# Reshaping an antibody against a DUF6894 protein

The target is a DUF6894 domain-containing protein from Alphaproteobacteria: MARYYFHLHDYVDVPDPEGQDLPDLAAAIAHAVQQARGLAGELIKETGRVVLSHRIDIEDADGAVLHTLRLADALSIEQ

The starting binder is an antibody Fv: VH: QITLKESGPTLVKPTQTLTLTCTFSGFSSPDEEINASWIRQPPGKALEWLASIDEDDRKFNNPSLKSRLTVTKDTSKNQVVLTMTNMDPVDTATYYCARLRYLDPSGYVADVWGQGTLVTVSS VL: DIQMTQSPSSLSTSVGDRVTITCRASQGILDYLAWYQQKPGKAPKLLIYAASTLHSGVASRFSGSGSGTDFTFTISSLQPEDVATYFCQQYISIPWTFGQGTKLEIK

This is the structural model for those sequences.
Amino acid sequence: MARYYFHLHDYVDVPDPEGQDLPDLAAAIAHAVQQARGLAGELIKETGRVVLSHRIDIEDADGAVLHTLRLADALSIEQ
Amino acid sequence: QITLKESGPTLVKPTQTLTLTCTFSGFSSPDEEINASWIRQPPGKALEWLASIDEDDRKFNNPSLKSRLTVTKDTSKNQVVLTMTNMDPVDTATYYCARLRYLDPSGYVADVWGQGTLVTVSS
Amino acid sequence: DIQMTQSPSSLSTSVGDRVTITCRASQGILDYLAWYQQKPGKAPKLLIYAASTLHSGVASRFSGSGSGTDFTFTISSLQPEDVATYFCQQYISIPWTFGQGTKLEIK
Repeated sequence: MARYYFHLHDYVDVPDPEGQDLPDLAAAIAHAVQQARGLAGELIKETGRVVLSHRIDIEDADGAVLHTLRLADALSIEQ
Repeated sequence: QITLKESGPTLVKPTQTLTLTCTFSGFSSPDEEINASWIRQPPGKALEWLASIDEDDRKFNNPSLKSRLTVTKDTSKNQVVLTMTNMDPVDTATYYCARLRYLDPSGYVADVWGQGTLVTVSS
Repeated sequence: DIQMTQSPSSLSTSVGDRVTITCRASQGILDYLAWYQQKPGKAPKLLIYAASTLHSGVASRFSGSGSGTDFTFTISSLQPEDVATYFCQQYISIPWTFGQGTKLEIK
């Protein structure tokens, strides 16, 4: 168990001041994927626009960036 | 086709500062952003990641070396520069720069590497 | 830091043989695993990323599989030009770490 912080960087920066306790980084990435998909869904509904290079940064308690998840990482877009 | 070339001194004395430059050429798109890493390989040993600078100018250093490393980017010259302070004979290695590219379905990988430059640290 | 352990450290086999190299991560890395080929005096060349996705321009005799902690790299039929050292690398988190390499030779 470790505390992971999920900072959103889209049109504005939205810090995560509380964080969440998760078993490991793999679990933190799975959590971020769900957040990214929720965000993308809301953006599609509201504006019809998703910027695939927007990201969620997963940080530890010391502020070190452990993993960067782009919206493109969380989505599968097919033609 | 993107190519990368490392340049800088091949011999450095202990305690000196090493400065290496990675020059990018052959961009196929005028909008291409530089996302680069420095990676070294001591003779006969595994590759070791040193530092990265991404397209948002965020800088990441290997924690074991973080106080010694500075990475900067000059987009007007298509260059990424590594500075490493207080060189020691154990830092003798081939130093590579590599281009990081987002590849679907997973993250950033080093898909293009420079030829590397051997830096020897000796009295 | 995530440790990457390769097996075997060296391998000598014949042209046409199937080659298998394994890589184990000290903790889960999902499929954030790349394989590189490094010929003597040359820079590494990316062969496989996302554990199993063949990089553009790489011969189809190369393949990868696995997820989590246990990964396998395969050459289906060894060719003379495949003499090299092969490395795995995790890219789930910094510091990025590499396996110690597997030196592949032909008998």

The target site combines helical residues (Leu25, Ala26, Ile29, Asp73), a stretch from Ala64 to Arg70 that is mostly strand, and the charged strand residues Arg55 and Asp57. Binder residues are marked VH or VL, and numbering is sequential along each chain.

All structures and effects on binding are computed, not measured. Each mutant is built on and compared with the reference, the best design so far.

## VH Arg58 to His, VL Ser93 to Thr

Problem: Does this pair strengthen or weaken the modelled complex?

Solution: It is predicted to weaken it. VH Arg58 forms a salt bridge with target Asp57 and a hydrogen bond with Thr68, while VL Ser93 grazes target Leu25 and Leu66. The mutant has no reliable structure, and neither replacement can be blamed alone.

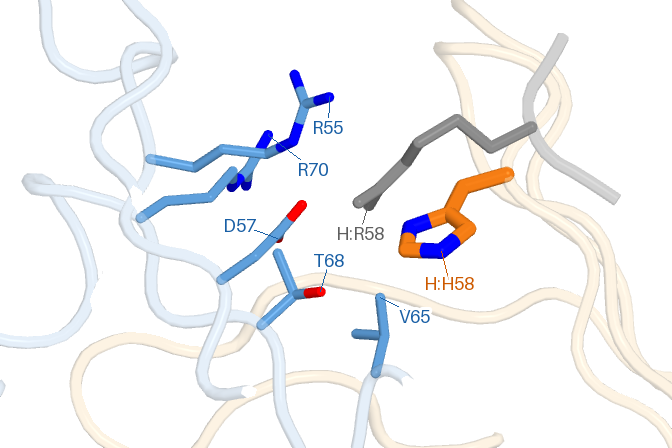
VH Arg58 to His near target Arg55, Asp57 and Thr68, with the old side chain gray, the new orange and target residues blue. Throughout, dashed lines are the polar contacts of just the one model drawn; the description keeps to bonds found in a majority of the models.

## VL Ile94 to Val

Problem: What is your best estimate of this replacement's effect on binding?

Solution: Binding is roughly preserved, by this estimate, and the reference stays. The isoleucine only brushes target Val65 and Leu66, so its extra carbon probably contributes little.

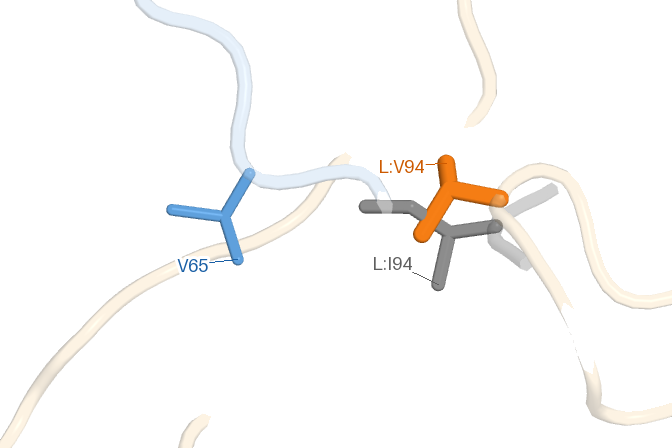
VL Ile94 to Val beside target Val65.

## VL Ser93 to Arg

Problem: What binding outcome is expected relative to the reference?

Solution: Likely impaired. The serine lies at the edge of target Leu25 and Leu66. A long, charged arginine may suit those hydrophobic neighbours poorly, though its placement is uncertain.

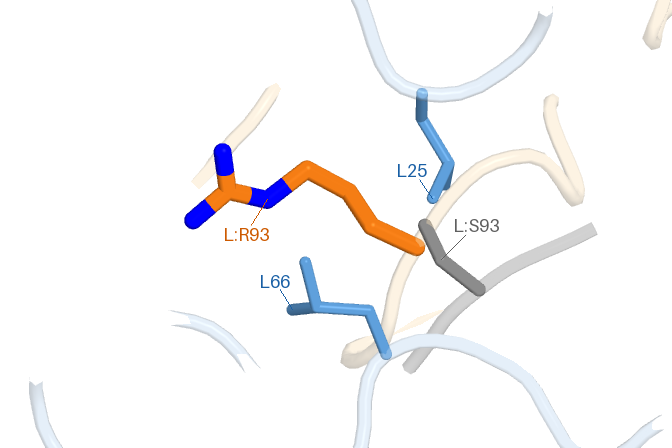
VL Ser93 to Arg beside target Leu25 and Leu66.

## VH Arg58 to His, VL Tyr32 to Asn

Problem: Is this pair likely to strengthen binding?

Solution: No, the prediction is weaker binding. It removes both the arginine that pairs with target Asp57 and the ring that rests on target His67. Either loss could matter.

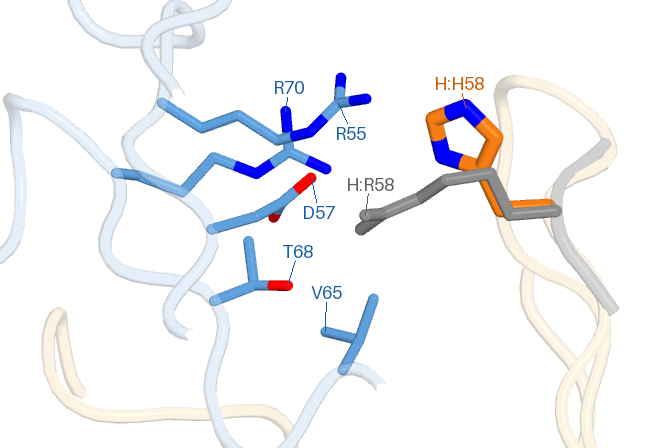
VH Arg58 to His, overlaid on the reference pose, near target Arg55, Asp57 and Arg70.

## VL Ile92 to Asp

Problem: Does aspartate here strengthen or weaken the modelled complex?

Solution: It weakens it, by the computation. The isoleucine packs against target Ile29 while its backbone hydrogen-bonds to target His67. Aspartate probably loses that packing and brings a charge to a hydrophobic surface.

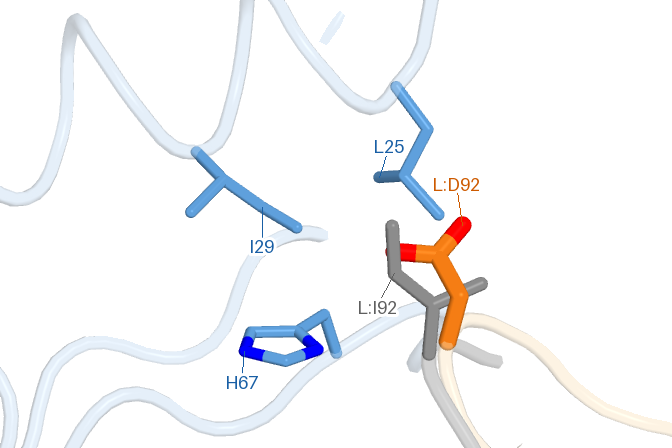
VL Ile92 to Asp, overlaid on the reference pose, near target Leu25, Ile29 and His67.

## VL Leu30 to Met, VL Ile92 to Asn

Problem: What would you estimate these replacements do to binding?

Solution: They weaken it, by this estimate. Both original residues meet target Ile29, and VL Leu30 also meets target Ala26. Flexible methionine and polar asparagine may cover this helix less well, but their effects cannot be separated.

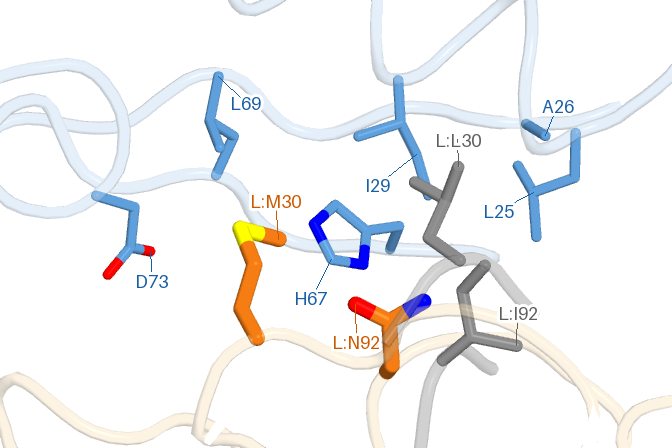
VL Leu30 to Met and VL Ile92 to Asn near target Ala26, Ile29 and His67.

## VL Tyr32 to Phe

Problem: How is this mutant expected to bind compared with the reference?

Solution: Likely less well. The tyrosine lies against target His67. Phenylalanine keeps the ring and lacks only the hydroxyl, suggesting that this group matters, although the reference shows no hydrogen bond from it to the target.

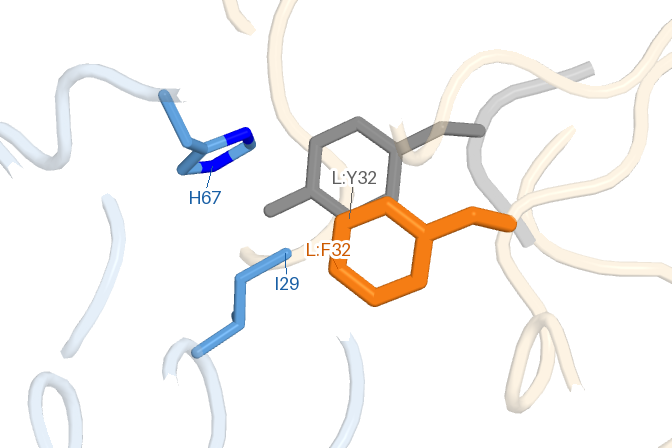
VL Tyr32 to Phe beside target Ile29 and His67.

## VH Arg58 to Ser

Problem: Is serine here likely to strengthen binding?

Solution: No, it is predicted to be about neutral, and the reference stays. The arginine bonds to target Asp57 and Thr68 but also sits near the positive target Arg55 and Arg70. Removing attraction and repulsion together may balance out.

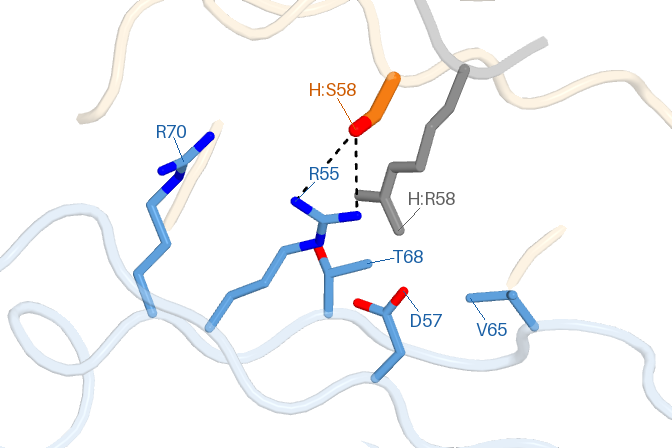
VH Arg58 to Ser near target Arg55, Asp57, Thr68 and Arg70.

## VH Tyr102 to Glu

Problem: Does glutamate here strengthen or weaken the modelled complex?

Solution: It is predicted to weaken it. The tyrosine packs against target Ala72 and Asp73 and hydrogen-bonds to the latter's side chain and backbone. Charged glutamate cannot donate hydrogen bonds and may repel that aspartate.

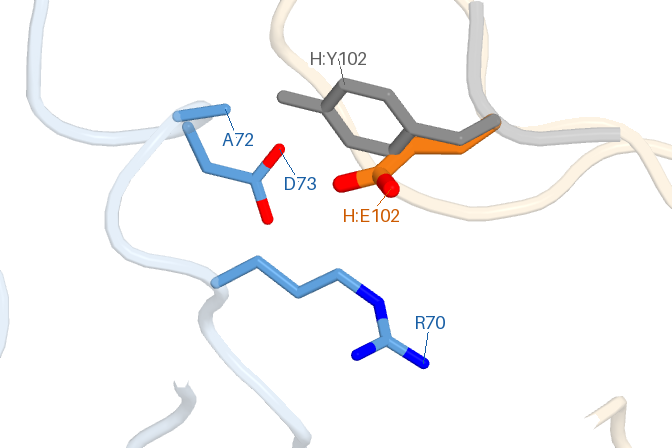
VH Tyr102 to Glu near target Arg70, Ala72 and Asp73.

## VH Tyr102 to Gln, VL Tyr32 to Phe

Problem: What is your best estimate for replacing both tyrosines?

Solution: Binding weakens, by this estimate. VH Tyr102 engages target Asp73, and VL Tyr32 meets target His67. The phenylalanine is unfavourable alone, so this result says little about the glutamine.

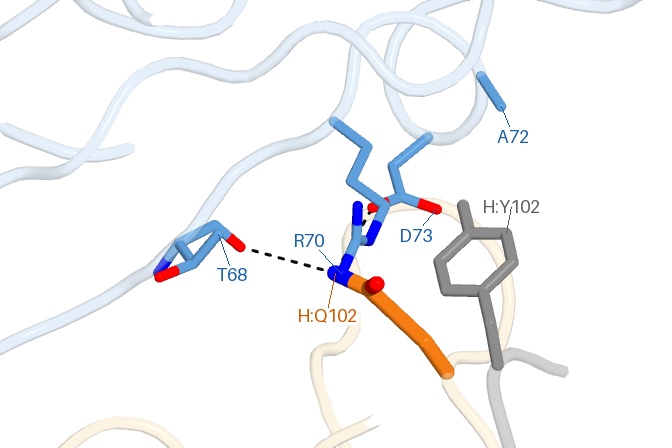
VH Tyr102 to Gln near target Arg70, Ala72 and Asp73.

## VH Asp104 to Gln, VH Tyr108 to Lys

Problem: What binding outcome is expected from this pair?

Solution: Likely improved, and this mutant becomes the reference. VH Asp104 has no stable target contact, whereas glutamine hydrogen-bonds to the backbone of target Ala72. VH Tyr108 packs against and hydrogen-bonds to target Arg70, whereas lysine makes no lasting contact.

Elsewhere, VH Tyr102 shifts its packing from target Ala72 to Arg70, and VL Tyr32 gains a hydrogen bond to target His67. Target Arg70 loses its salt bridge with VH Asp56 but also its closeness to VH Arg58. Removing a negative charge from the loop facing target Asp73 may help, though neither replacement is tested alone.

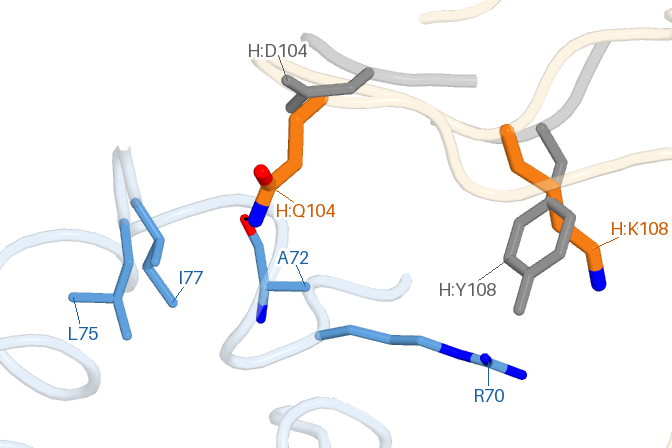
VH Asp104 to Gln and VH Tyr108 to Lys near target Arg70 and Ala72.

## VH Tyr102 to Gln, VL Ile94 to Val

Problem: Are these replacements likely to strengthen binding?

Solution: Yes, that is the prediction, and both enter the reference. Where the tyrosine leans on target Arg70, glutamine packs against target Ala72 and hydrogen-bonds to Asp73. Target Arg70 gains salt bridges with VH Asp54 and VH Asp56, though it again approaches VH Arg58.

Valine, like isoleucine, only skims target Val65 and Leu66. Its earlier neutrality hints that the glutamine matters more, perhaps because an amide can donate to aspartate as glutamate cannot, but that test used a different reference.

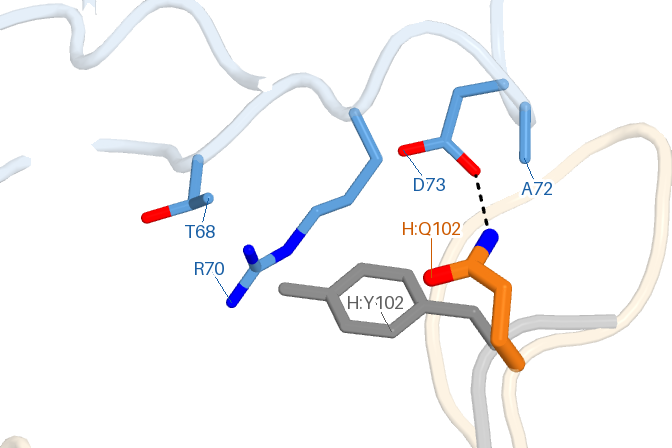
VH Tyr102 to Gln near target Thr68, Arg70, Ala72 and Asp73.

## VH Asn35 to Asp, VH Ser106 to Gly

Problem: Does this pair strengthen or weaken the modelled complex?

Solution: It is predicted to weaken it greatly. VH Asn35 makes no persistent target contact, and VH Ser106 only grazes target Asp73, so the contacts do not explain a loss this large. Added charge or a looser loop might be responsible.

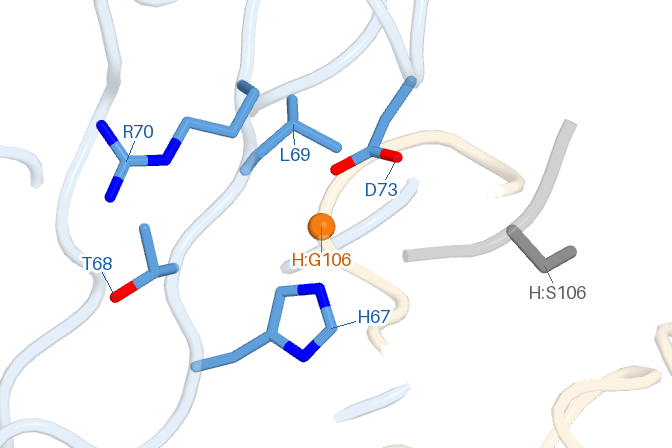
VH Ser106 to Gly, overlaid on the reference pose, near target His67, Leu69 and Asp73.

## VL Tyr32 to Phe on the current reference

Problem: What is your estimate for this replacement now?

Solution: Binding weakens sharply, by this estimate. The tyrosine still rests on target His67. Its hydroxyl again appears important, perhaps through polar interactions around that histidine, but no dependable mutant structure confirms this.

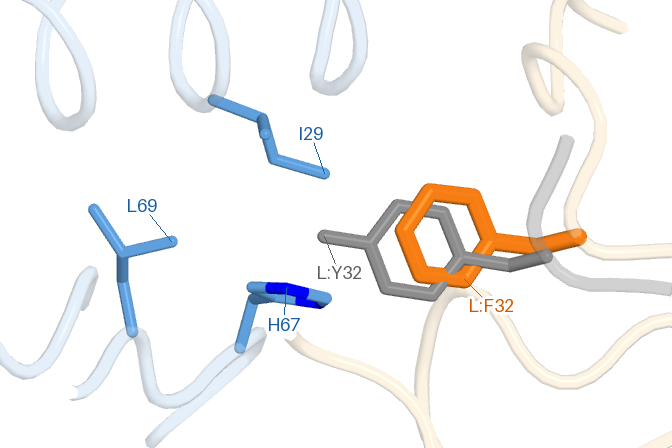
VL Tyr32 to Phe beside target Ile29, His67 and Leu69.

## VH Asp54 to Ala, VH Phe60 to Leu

Problem: How is binding expected to compare with the reference?

Solution: Likely much impaired. Alanine cannot keep the aspartate's salt bridge with target Arg70, and leucine may cover target Val65 less well than phenylalanine does. The share of each is unknown.

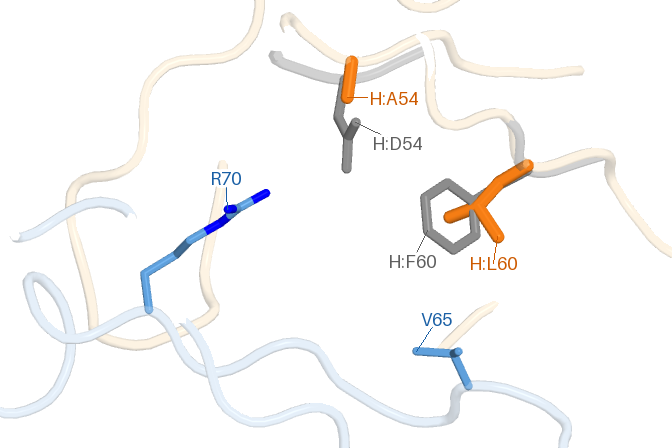
VH Asp54 to Ala and VH Phe60 to Leu, overlaid on the reference pose, near target Val65 and Arg70.

## VL Pro95 to Tyr

Problem: Is tyrosine here likely to strengthen binding?

Solution: Yes, a large gain is predicted, and this mutant becomes the reference. Proline has no steady hold on the target, while tyrosine packs against target Ala64 and Leu66, plausibly burying more hydrophobic surface.

Elsewhere, VH Pro105 settles against target Asp73, and VH Ser106 gains packing and a hydrogen bond with target His67. These gains apparently outweigh losing the salt bridge from VH Asp54 to target Arg70, along with the packing of VH Arg58 on target Arg55 and VH Gln102 on target Ala72.

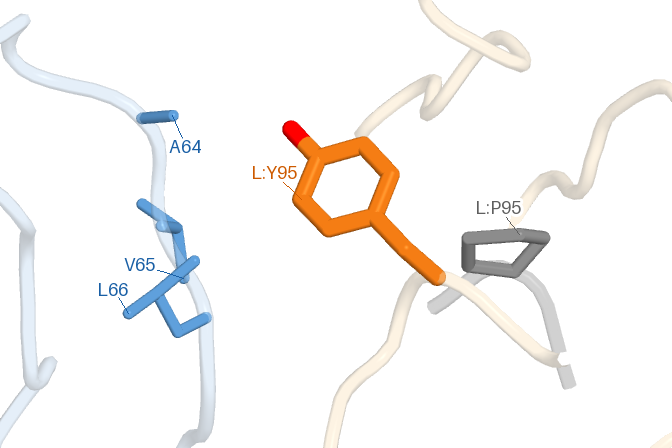
VL Pro95 to Tyr beside target Ala64, Val65 and Leu66.

## VH Pro105 to Leu, VL Ser93 to Lys

Problem: Do these replacements strengthen or weaken the modelled complex?

Solution: They are predicted to weaken it greatly. Leucine retains little of the proline's contact with target Asp73. Lysine packs against target Leu25, which serine only brushes, and VH Arg58 regains packing on target Arg55. However, VL Ile92 loses its packing on target Ala26, as does VL Tyr95 on target Leu66. Either replacement could be disturbing the fit.

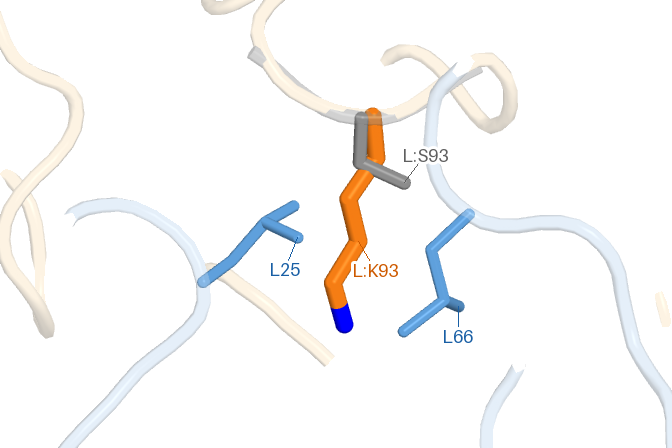
VL Ser93 to Lys beside target Leu25 and Leu66.

## The final design and what the target wants

The best design carries VH Tyr102 to Gln, Asp104 to Gln and Tyr108 to Lys, with VL Ile94 to Val and Pro95 to Tyr. Its interface is confidently modelled, and its predicted binding is far better than at the start.

Its sequence is: VH: QITLKESGPTLVKPTQTLTLTCTFSGFSSPDEEINASWIRQPPGKALEWLASIDEDDRKFNNPSLKSRLTVTKDTSKNQVVLTMTNMDPVDTATYYCARLRQLQPSGKVADVWGQGTLVTVSS VL: DIQMTQSPSSLSTSVGDRVTITCRASQGILDYLAWYQQKPGKAPKLLIYAASTLHSGVASRFSGSGSGTDFTFTISSLQPEDVATYFCQQYISVYWTFGQGTKLEIK

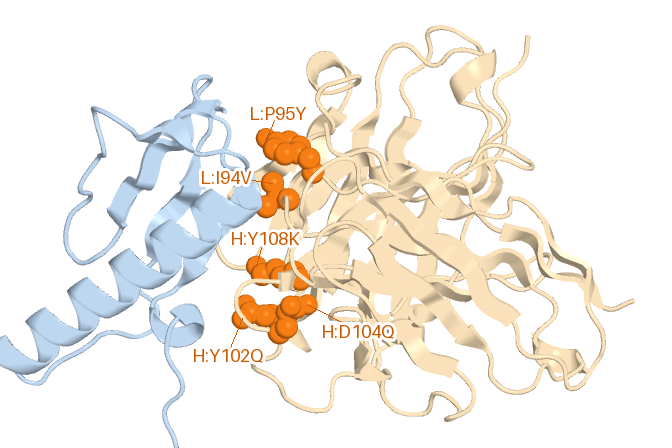
The final complex, with the target pale blue, the binder pale orange and side chains that differ from the start as orange spheres.

The predictions favor hydrophobic side chains at VL 30 and 92 against the target helix around Ile29, tyrosine at VL 95 over target Ala64 and Leu66, and tyrosine at VL 32 beside target His67. VH Phe60 covers target Val65, while VL Val94 packs against target Leu66 and pairs with its backbone.

On the polar side, they favor acidic VH Glu55 and VH Asp56 facing target Arg70, with the aspartate also reaching target Arg55. Target Asp73 suits a neutral hydrogen-bond donor at VH 102, supported by VH Pro105 and VH Ser106. VH Arg58 bridges to target Asp57, but serine does about as well in the starting design.

The predictions disfavor aspartate at VL 92, glutamate at VH 102, arginine at VL 93 and loss of the VL Tyr32 hydroxyl. They also suggest keeping VL Ser93 small and leaving VH Asn35 and VH Asp54 alone, though that advice rests mostly on paired replacements.